# A minibinder against a DUF6275 family protein from Levilactobacillus

Target sequence: MDSENFINLCRQNLVDLCNRKMDSIGGKADFKGSDFYVVWSSKTLQNNKAMMSTDVVAGLYFELTYSGDTKSMYVDVYERRENVCFKE

Starting binder, 93 residues: MSSSKKLSKKELIKLLKKIAVEVLKEFDFSEEIRKKVEEIWENKGDKIIDEIFDKNEKKLKKILEGDYSYEEKKEIVGKMVGLVLFTLLSTPD

The two are predicted to dock like this:
Amino acid sequence: MDSENFINLCRQNLVDLCNRKMDSIGGKADFKGSDFYVVWSSKTLQNNKAMMSTDVVAGLYFELTYSGDTKSMYVDVYERRENVCFKE
Amino acid sequence: MSSSKKLSKKELIKLLKKIAVEVLKEFDFSEEIRKKVEEIWENKGDKIIDEIFDKNEKKLKKILEGDYSYEEKKEIVGKMVGLVLFTLLSTPD
């Protein structure tokens, strides 16, 4: 998939995911594509991958993998366990 | 009430908690989920608010002190608290 279309699909899939999760607990927040930003993205042949995060809550990351063969998007959700600072 | 002026850290946390409580009352929890949320809030609510504030201090200061409507503040706080509660409700014991 072309990279711009892939990122737009990622944003839509994350909106759907987060809104479904809110609905599942009775929440009433309405997530939008602008709530998510790209950390990195790549394309290898007919597959695309991106890591996205959200400005809504720190430490939440989404790894999205698109398979061109099956036209499927997979989303792995990660939470940061630890954040350590080393100063020079 | 609009918070369009500079606030201390304690005042910001207090306002964040106030808005969070108001937003949670507006959520349409099932009775089972409501009981779980009330228990979480009673036991960990202050810690949850402190953690949300500490992780998002710059953004929250801008929003809570800024020229945003109360509804806009509720929307942002609702997203933050909703995601945190979803995570806690989904975590295995």

The site on the target ran from a helix bearing K21, M22 and I25, through the G26 to F31 loop, to D35 and a second loop, D55 to A58. The binder met it with a loop around position 28, one residue of helix 2, and helices 3 and 4. All structures and binding effects described here were computed, not measured. Each variant was made from, and compared with, the best design so far, called the reference.

## The binder loop and helix 4

The first change was F27->N, at a binder loop residue that lay against target M22, G27 and K28. It was predicted to weaken binding. No reliable pose emerged, suggesting that a small amide could not replace a broad ring on this surface.

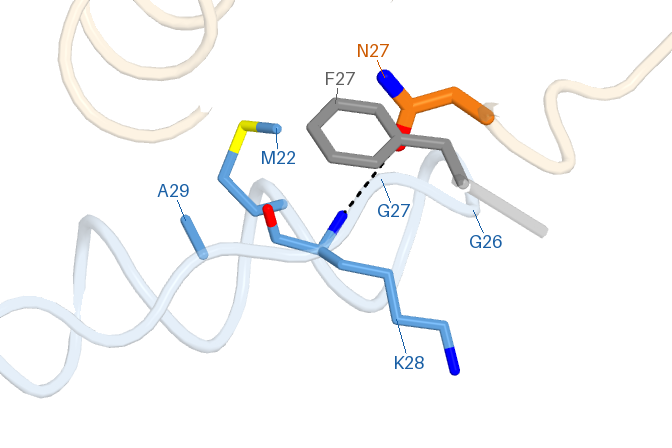
Binder F27->N near target M22, G27 and K28, with the old side chain gray, the new one orange and target residues blue. These views use one predicted model apiece and draw its polar contacts as dashes; the text counts only contacts that most of the models share.

Next, D28->H was paired with F86->V. Binder D28 made a backbone hydrogen bond with target G26, while F86, in helix 4, rested on target K21 and I25. Predicted affinity increased, and this variant became the reference. H28 kept the backbone bond, and V86 added target M22 to its neighbors. Valine may have seated more closely on the target helix, though neither change could be credited alone.

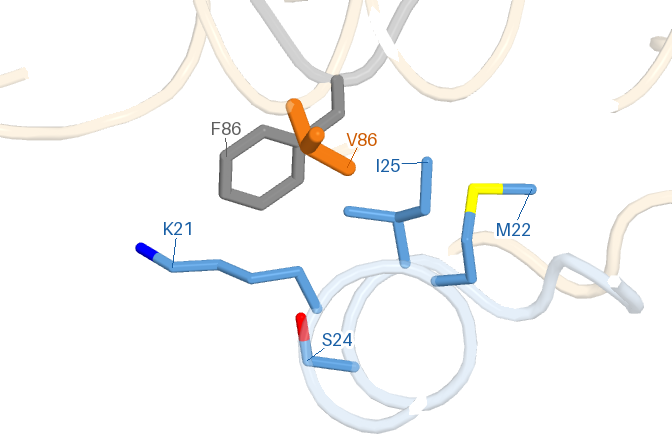
Binder F86->V beside target K21, M22 and I25.

K79->E reversed a charge in helix 4, where the lysine paired with target D35, hydrogen-bonded to the D30 backbone and touched F31. The calculation disfavored it. Of those contacts only F31 remained, probably because a carboxylate cannot donate the hydrogen bond and is repelled by aspartates.

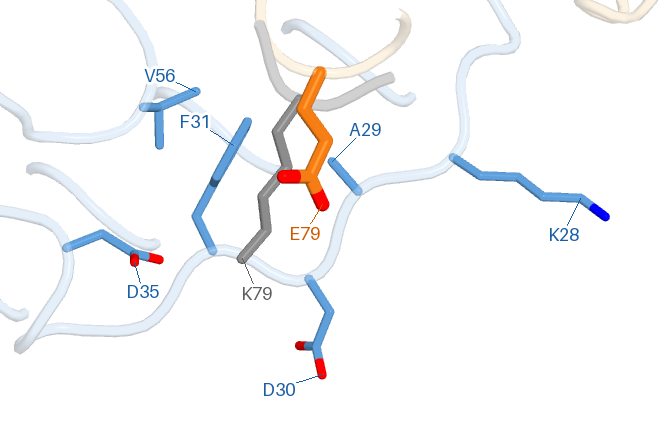
Binder K79->E near target D30, F31 and D35.

F27->Y added a hydroxyl to the binder ring, which by then covered target M22, I25, G26 and G27. This was a better predicted binder and was carried forward. Tyrosine kept all but I25, which binder L85 picked up. An aromatic ring seemed to suit the exposed glycine backbone, but no new hydrogen bond explained the gain.

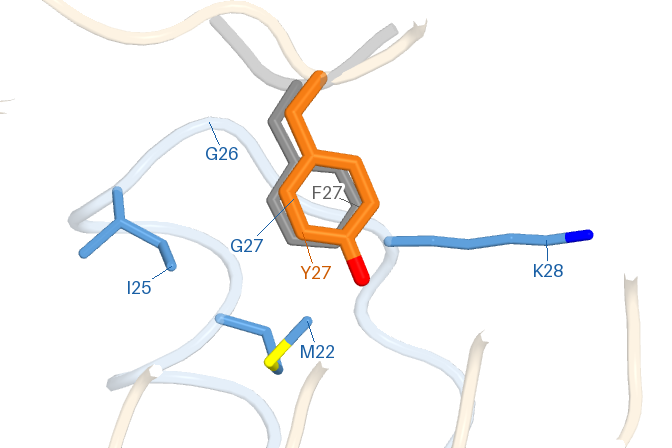
Binder F27->Y with target M22, I25, G26 and G27.

V86->L lengthened the binder side chain facing target K21, M22 and I25. Predicted affinity decreased. Leucine touched the same residues, but the binder lost its L85 contact with I25 and the hydrogen bonds from S90 to K21 and from N56 to the A58 backbone. The extra bulk may have shifted the binder.

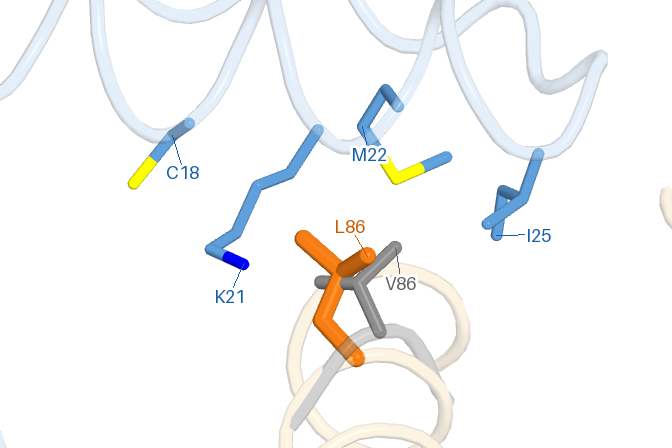
Binder V86->L against target K21, M22 and I25.

In M80->L, the helix 4 methionine touching target V57 became a branched residue. The change was predicted to weaken binding. Leucine reached both V56 and V57, yet binder F29 lost target I25. Perhaps the flexible methionine fitted with less disturbance elsewhere.

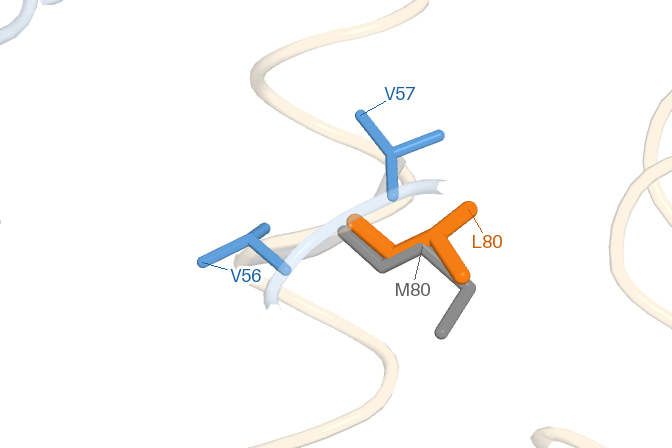
Binder M80->L beside target V56 and V57.

## The periphery and helix 3

Y68->L altered a binder loop residue with no lasting target contact. The calculation favored it, and it joined the reference. Leucine also stayed clear of the target, while binder K79 gained packing against target D30. Any effect was presumably indirect, as the contacts offered little explanation.

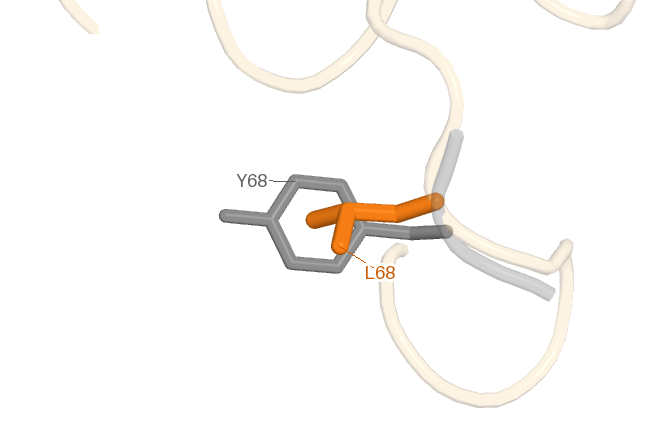
Binder Y68->L, with no target residue close enough to be drawn.

K59->R and L85->R came together. Binder K59, in helix 3, hydrogen-bonded to the backbone of target D55, and L85 lay on target I25. The result was a far poorer predicted binder, with no dependable pose. A charge against I25 or a bulkier group at D55 could each have been responsible.

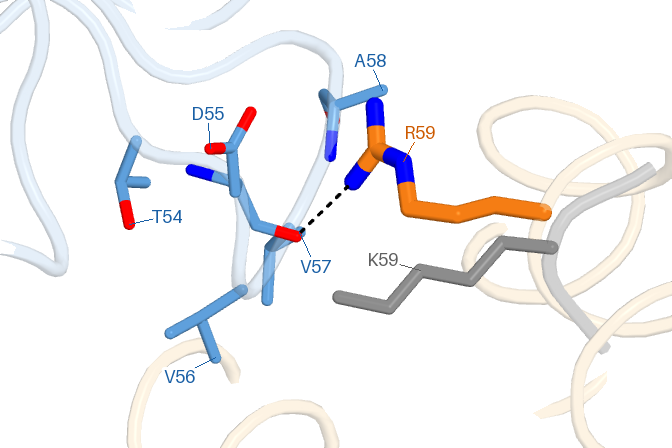
Binder K59->R near target D55, V56 and V57.

Another variant combined H28->G with K55->A. Binder H28 held the backbone bond to target G26, and K55 only grazed target A58, E79 and R80. Predicted affinity fell sharply. The backbone bond survived and A55 still brushed A58 and R80, but binder Y27 traded target I25 for K28, and K79 lost its packing on D30. Glycine may have loosened the loop, although this pair could not separate the two changes.

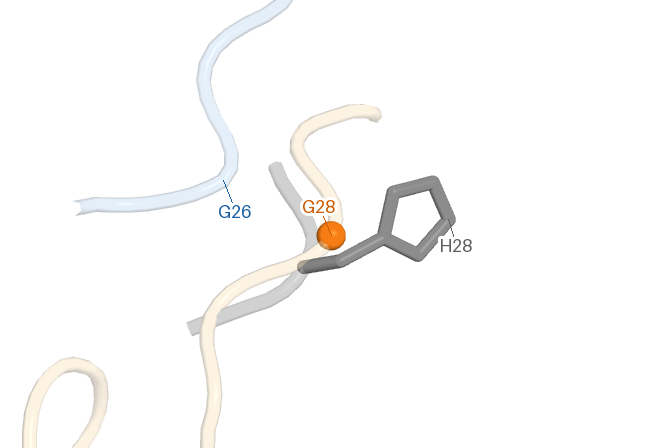
Binder H28->G next to target G26.

N56->A was tried with V86->I. Binder N56, in helix 3, touched target A58 and hydrogen-bonded to its backbone, while V86 sat on target K21, M22 and I25. The calculation strongly disfavored the pair. A56 made no stable contact, I86 exchanged I25 for C18, and binder Y27 slipped off I25 and G26. The missing hydrogen bond, the added bulk or both may have mattered.

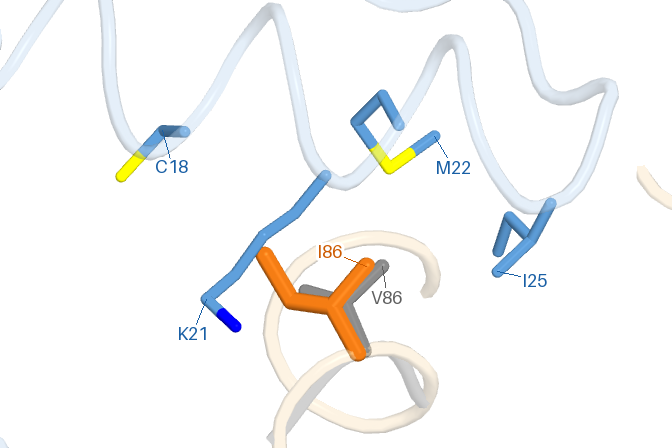
Binder V86->I among target C18, K21, M22 and I25.

## Contacts with the target's loops and helix

K79->R kept the charge of the binder lysine that bridged to target D35, bonded to the D30 backbone and packed against D30, F31 and V56. It was predicted to weaken binding greatly. Arginine formed salt bridges with both aspartates but lacked the backbone bond, and binder L85 and L89 came off target I25. With the glutamate result, this suggested that the position needed lysine's shape as well as its charge.

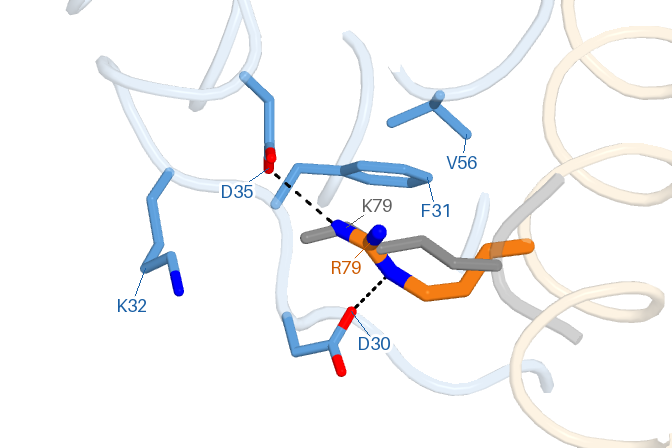
Binder K79->R with target D30, F31, D35 and V56.

K59->L put a hydrocarbon side chain where the binder had hydrogen-bonded to the backbone of target D55. Predicted affinity dropped steeply. Leucine packed against target V57, which apparently did not make up for the lost bond.

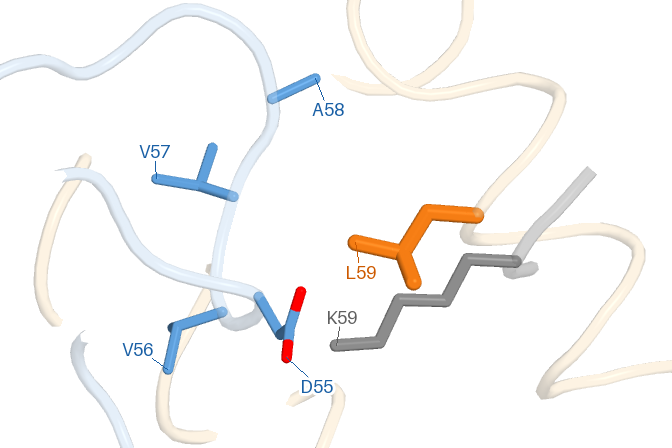
Binder K59->L beside target D55 and V57.

H28->R and V86->Y enlarged two binder residues, one backbone-bonded to target G26 and the other resting on K21, M22 and I25. This variant was a much poorer predicted binder. R28 kept its bond, but Y86 lost M22, binder L83 lost target V56 and L60, and the bond from S90 to K21 disappeared. The ring may have pushed helix 4 away, though arginine could also have contributed.

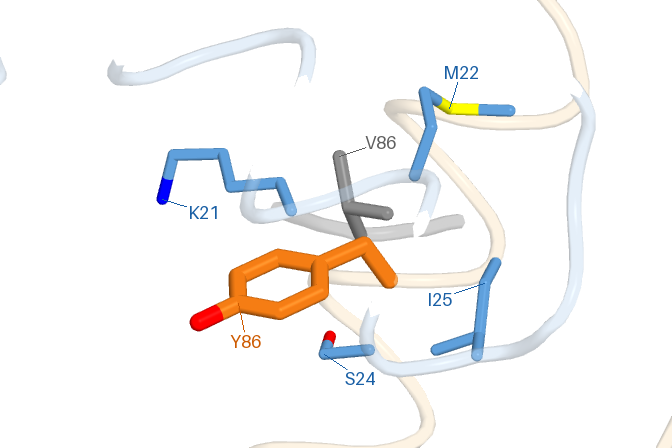
Binder V86->Y near target K21, M22 and I25.

G82->L and S90->E both lay in helix 4, where G82 was just within reach of target M22 and S90 hydrogen-bonded to target K21. The calculation heavily disfavored them and gave no trustworthy pose. Glutamate might in principle pair with K21, so crowding by leucine was a plausible but unproven cause.

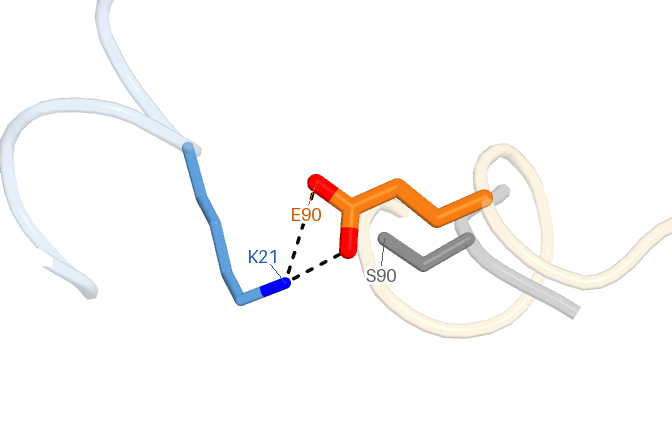
Binder S90->E next to target K21.

M80->R and L83->Q made two hydrophobic binder residues polar. Both had touched target V56 and V57, and L83 also reached F31 and L60. Predicted affinity decreased greatly. The complex could not be modelled with confidence, probably because polar groups are costly to bury against such a nonpolar patch.

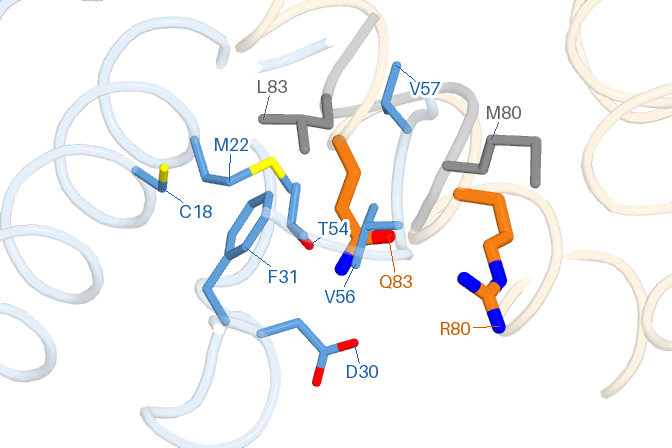
Binder M80->R and L83->Q near target F31, V56 and V57.

## The loop facing target G26

H28->G was then made alone, at the binder residue whose backbone bonded to target G26. It was predicted to weaken binding severely, so K55->A was not needed for a large loss. The backbone bond again persisted, and binder K79 again lost its packing on target D30. Added loop flexibility was a possible cause that the contacts could not establish.

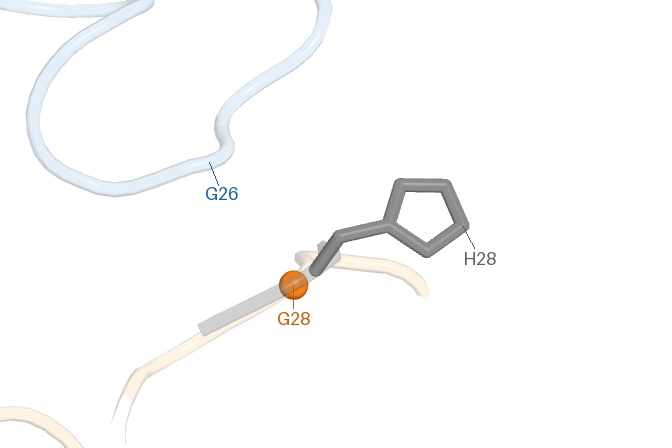
Binder H28->G, made alone, beside target G26.

H28->D restored the original residue opposite target G26, together with W41->I in helix 2, where the tryptophan had no persistent target contact. Predicted affinity increased, making this the new reference. Binder D28 kept the backbone bond and formed a salt bridge with target K28, which Y27 now touched in place of I25. I41 remained away from the target. The charge pair was an attractive explanation, but an indirect contribution from I41 could not be excluded.

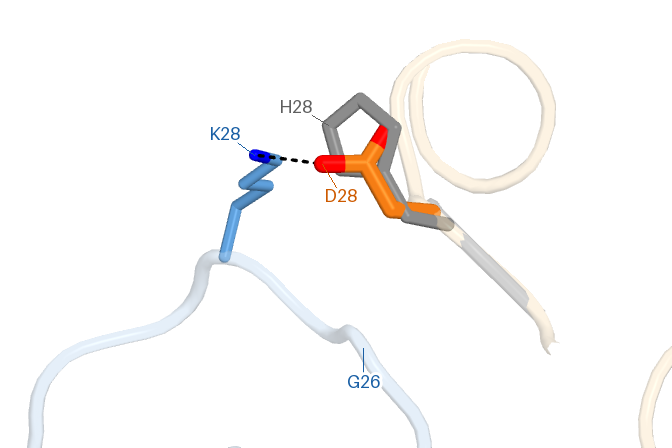
Binder H28->D with target G26 and K28.

## What the target wants

That last variant was the best overall and a far better predicted binder than the start, with a confidently modelled interface. It carried F27->Y, W41->I, Y68->L and F86->V, with position 28 back at aspartate.

Final binder: MSSSKKLSKKELIKLLKKIAVEVLKEYDFSEEIRKKVEEIIENKGDKIIDEIFDKNEKKLKKILEGDLSYEEKKEIVGKMVGLVLVTLLSTPD

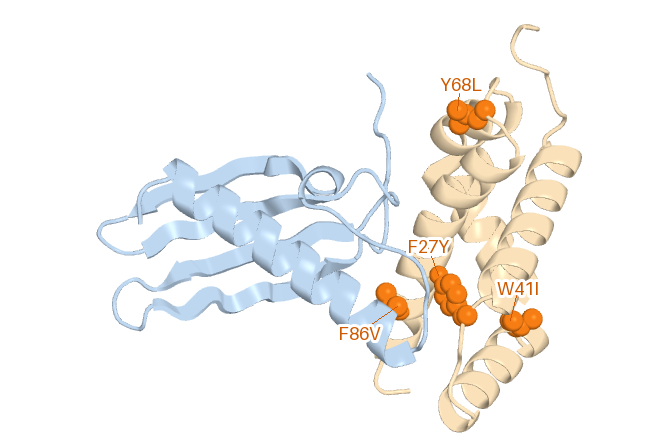
The final complex, with the target pale blue, the binder pale orange and side chains that differ from the start as orange spheres.

The predictions favored an aromatic residue at binder position 27, preferably tyrosine, over target M22 and the glycine loop. At binder position 28, the best design combined a backbone bond to G26 with an aspartate facing target K28. Lysine was preferred at binder 79, for target D35 and the D30 backbone, and at binder 59, for the D55 backbone.

Hydrophobic packing carried much of the rest. Binder M80 and L83 covered the target patch of F31, V56, V57 and L60, while binder F29, I33, L85 and L89 surrounded target I25, with a compact valine at 86. Binder N56 and S90 added hydrogen bonds to target A58 and K21, though neither was tested alone.

The calculations argued against asparagine at binder position 27, glycine at 28, leucine at 59 or 80, and glutamate or arginine at 79. With less certainty, since most such changes came in pairs, they also disfavored bulk at 82 and 86 and polar side chains at 80, 83 and 85.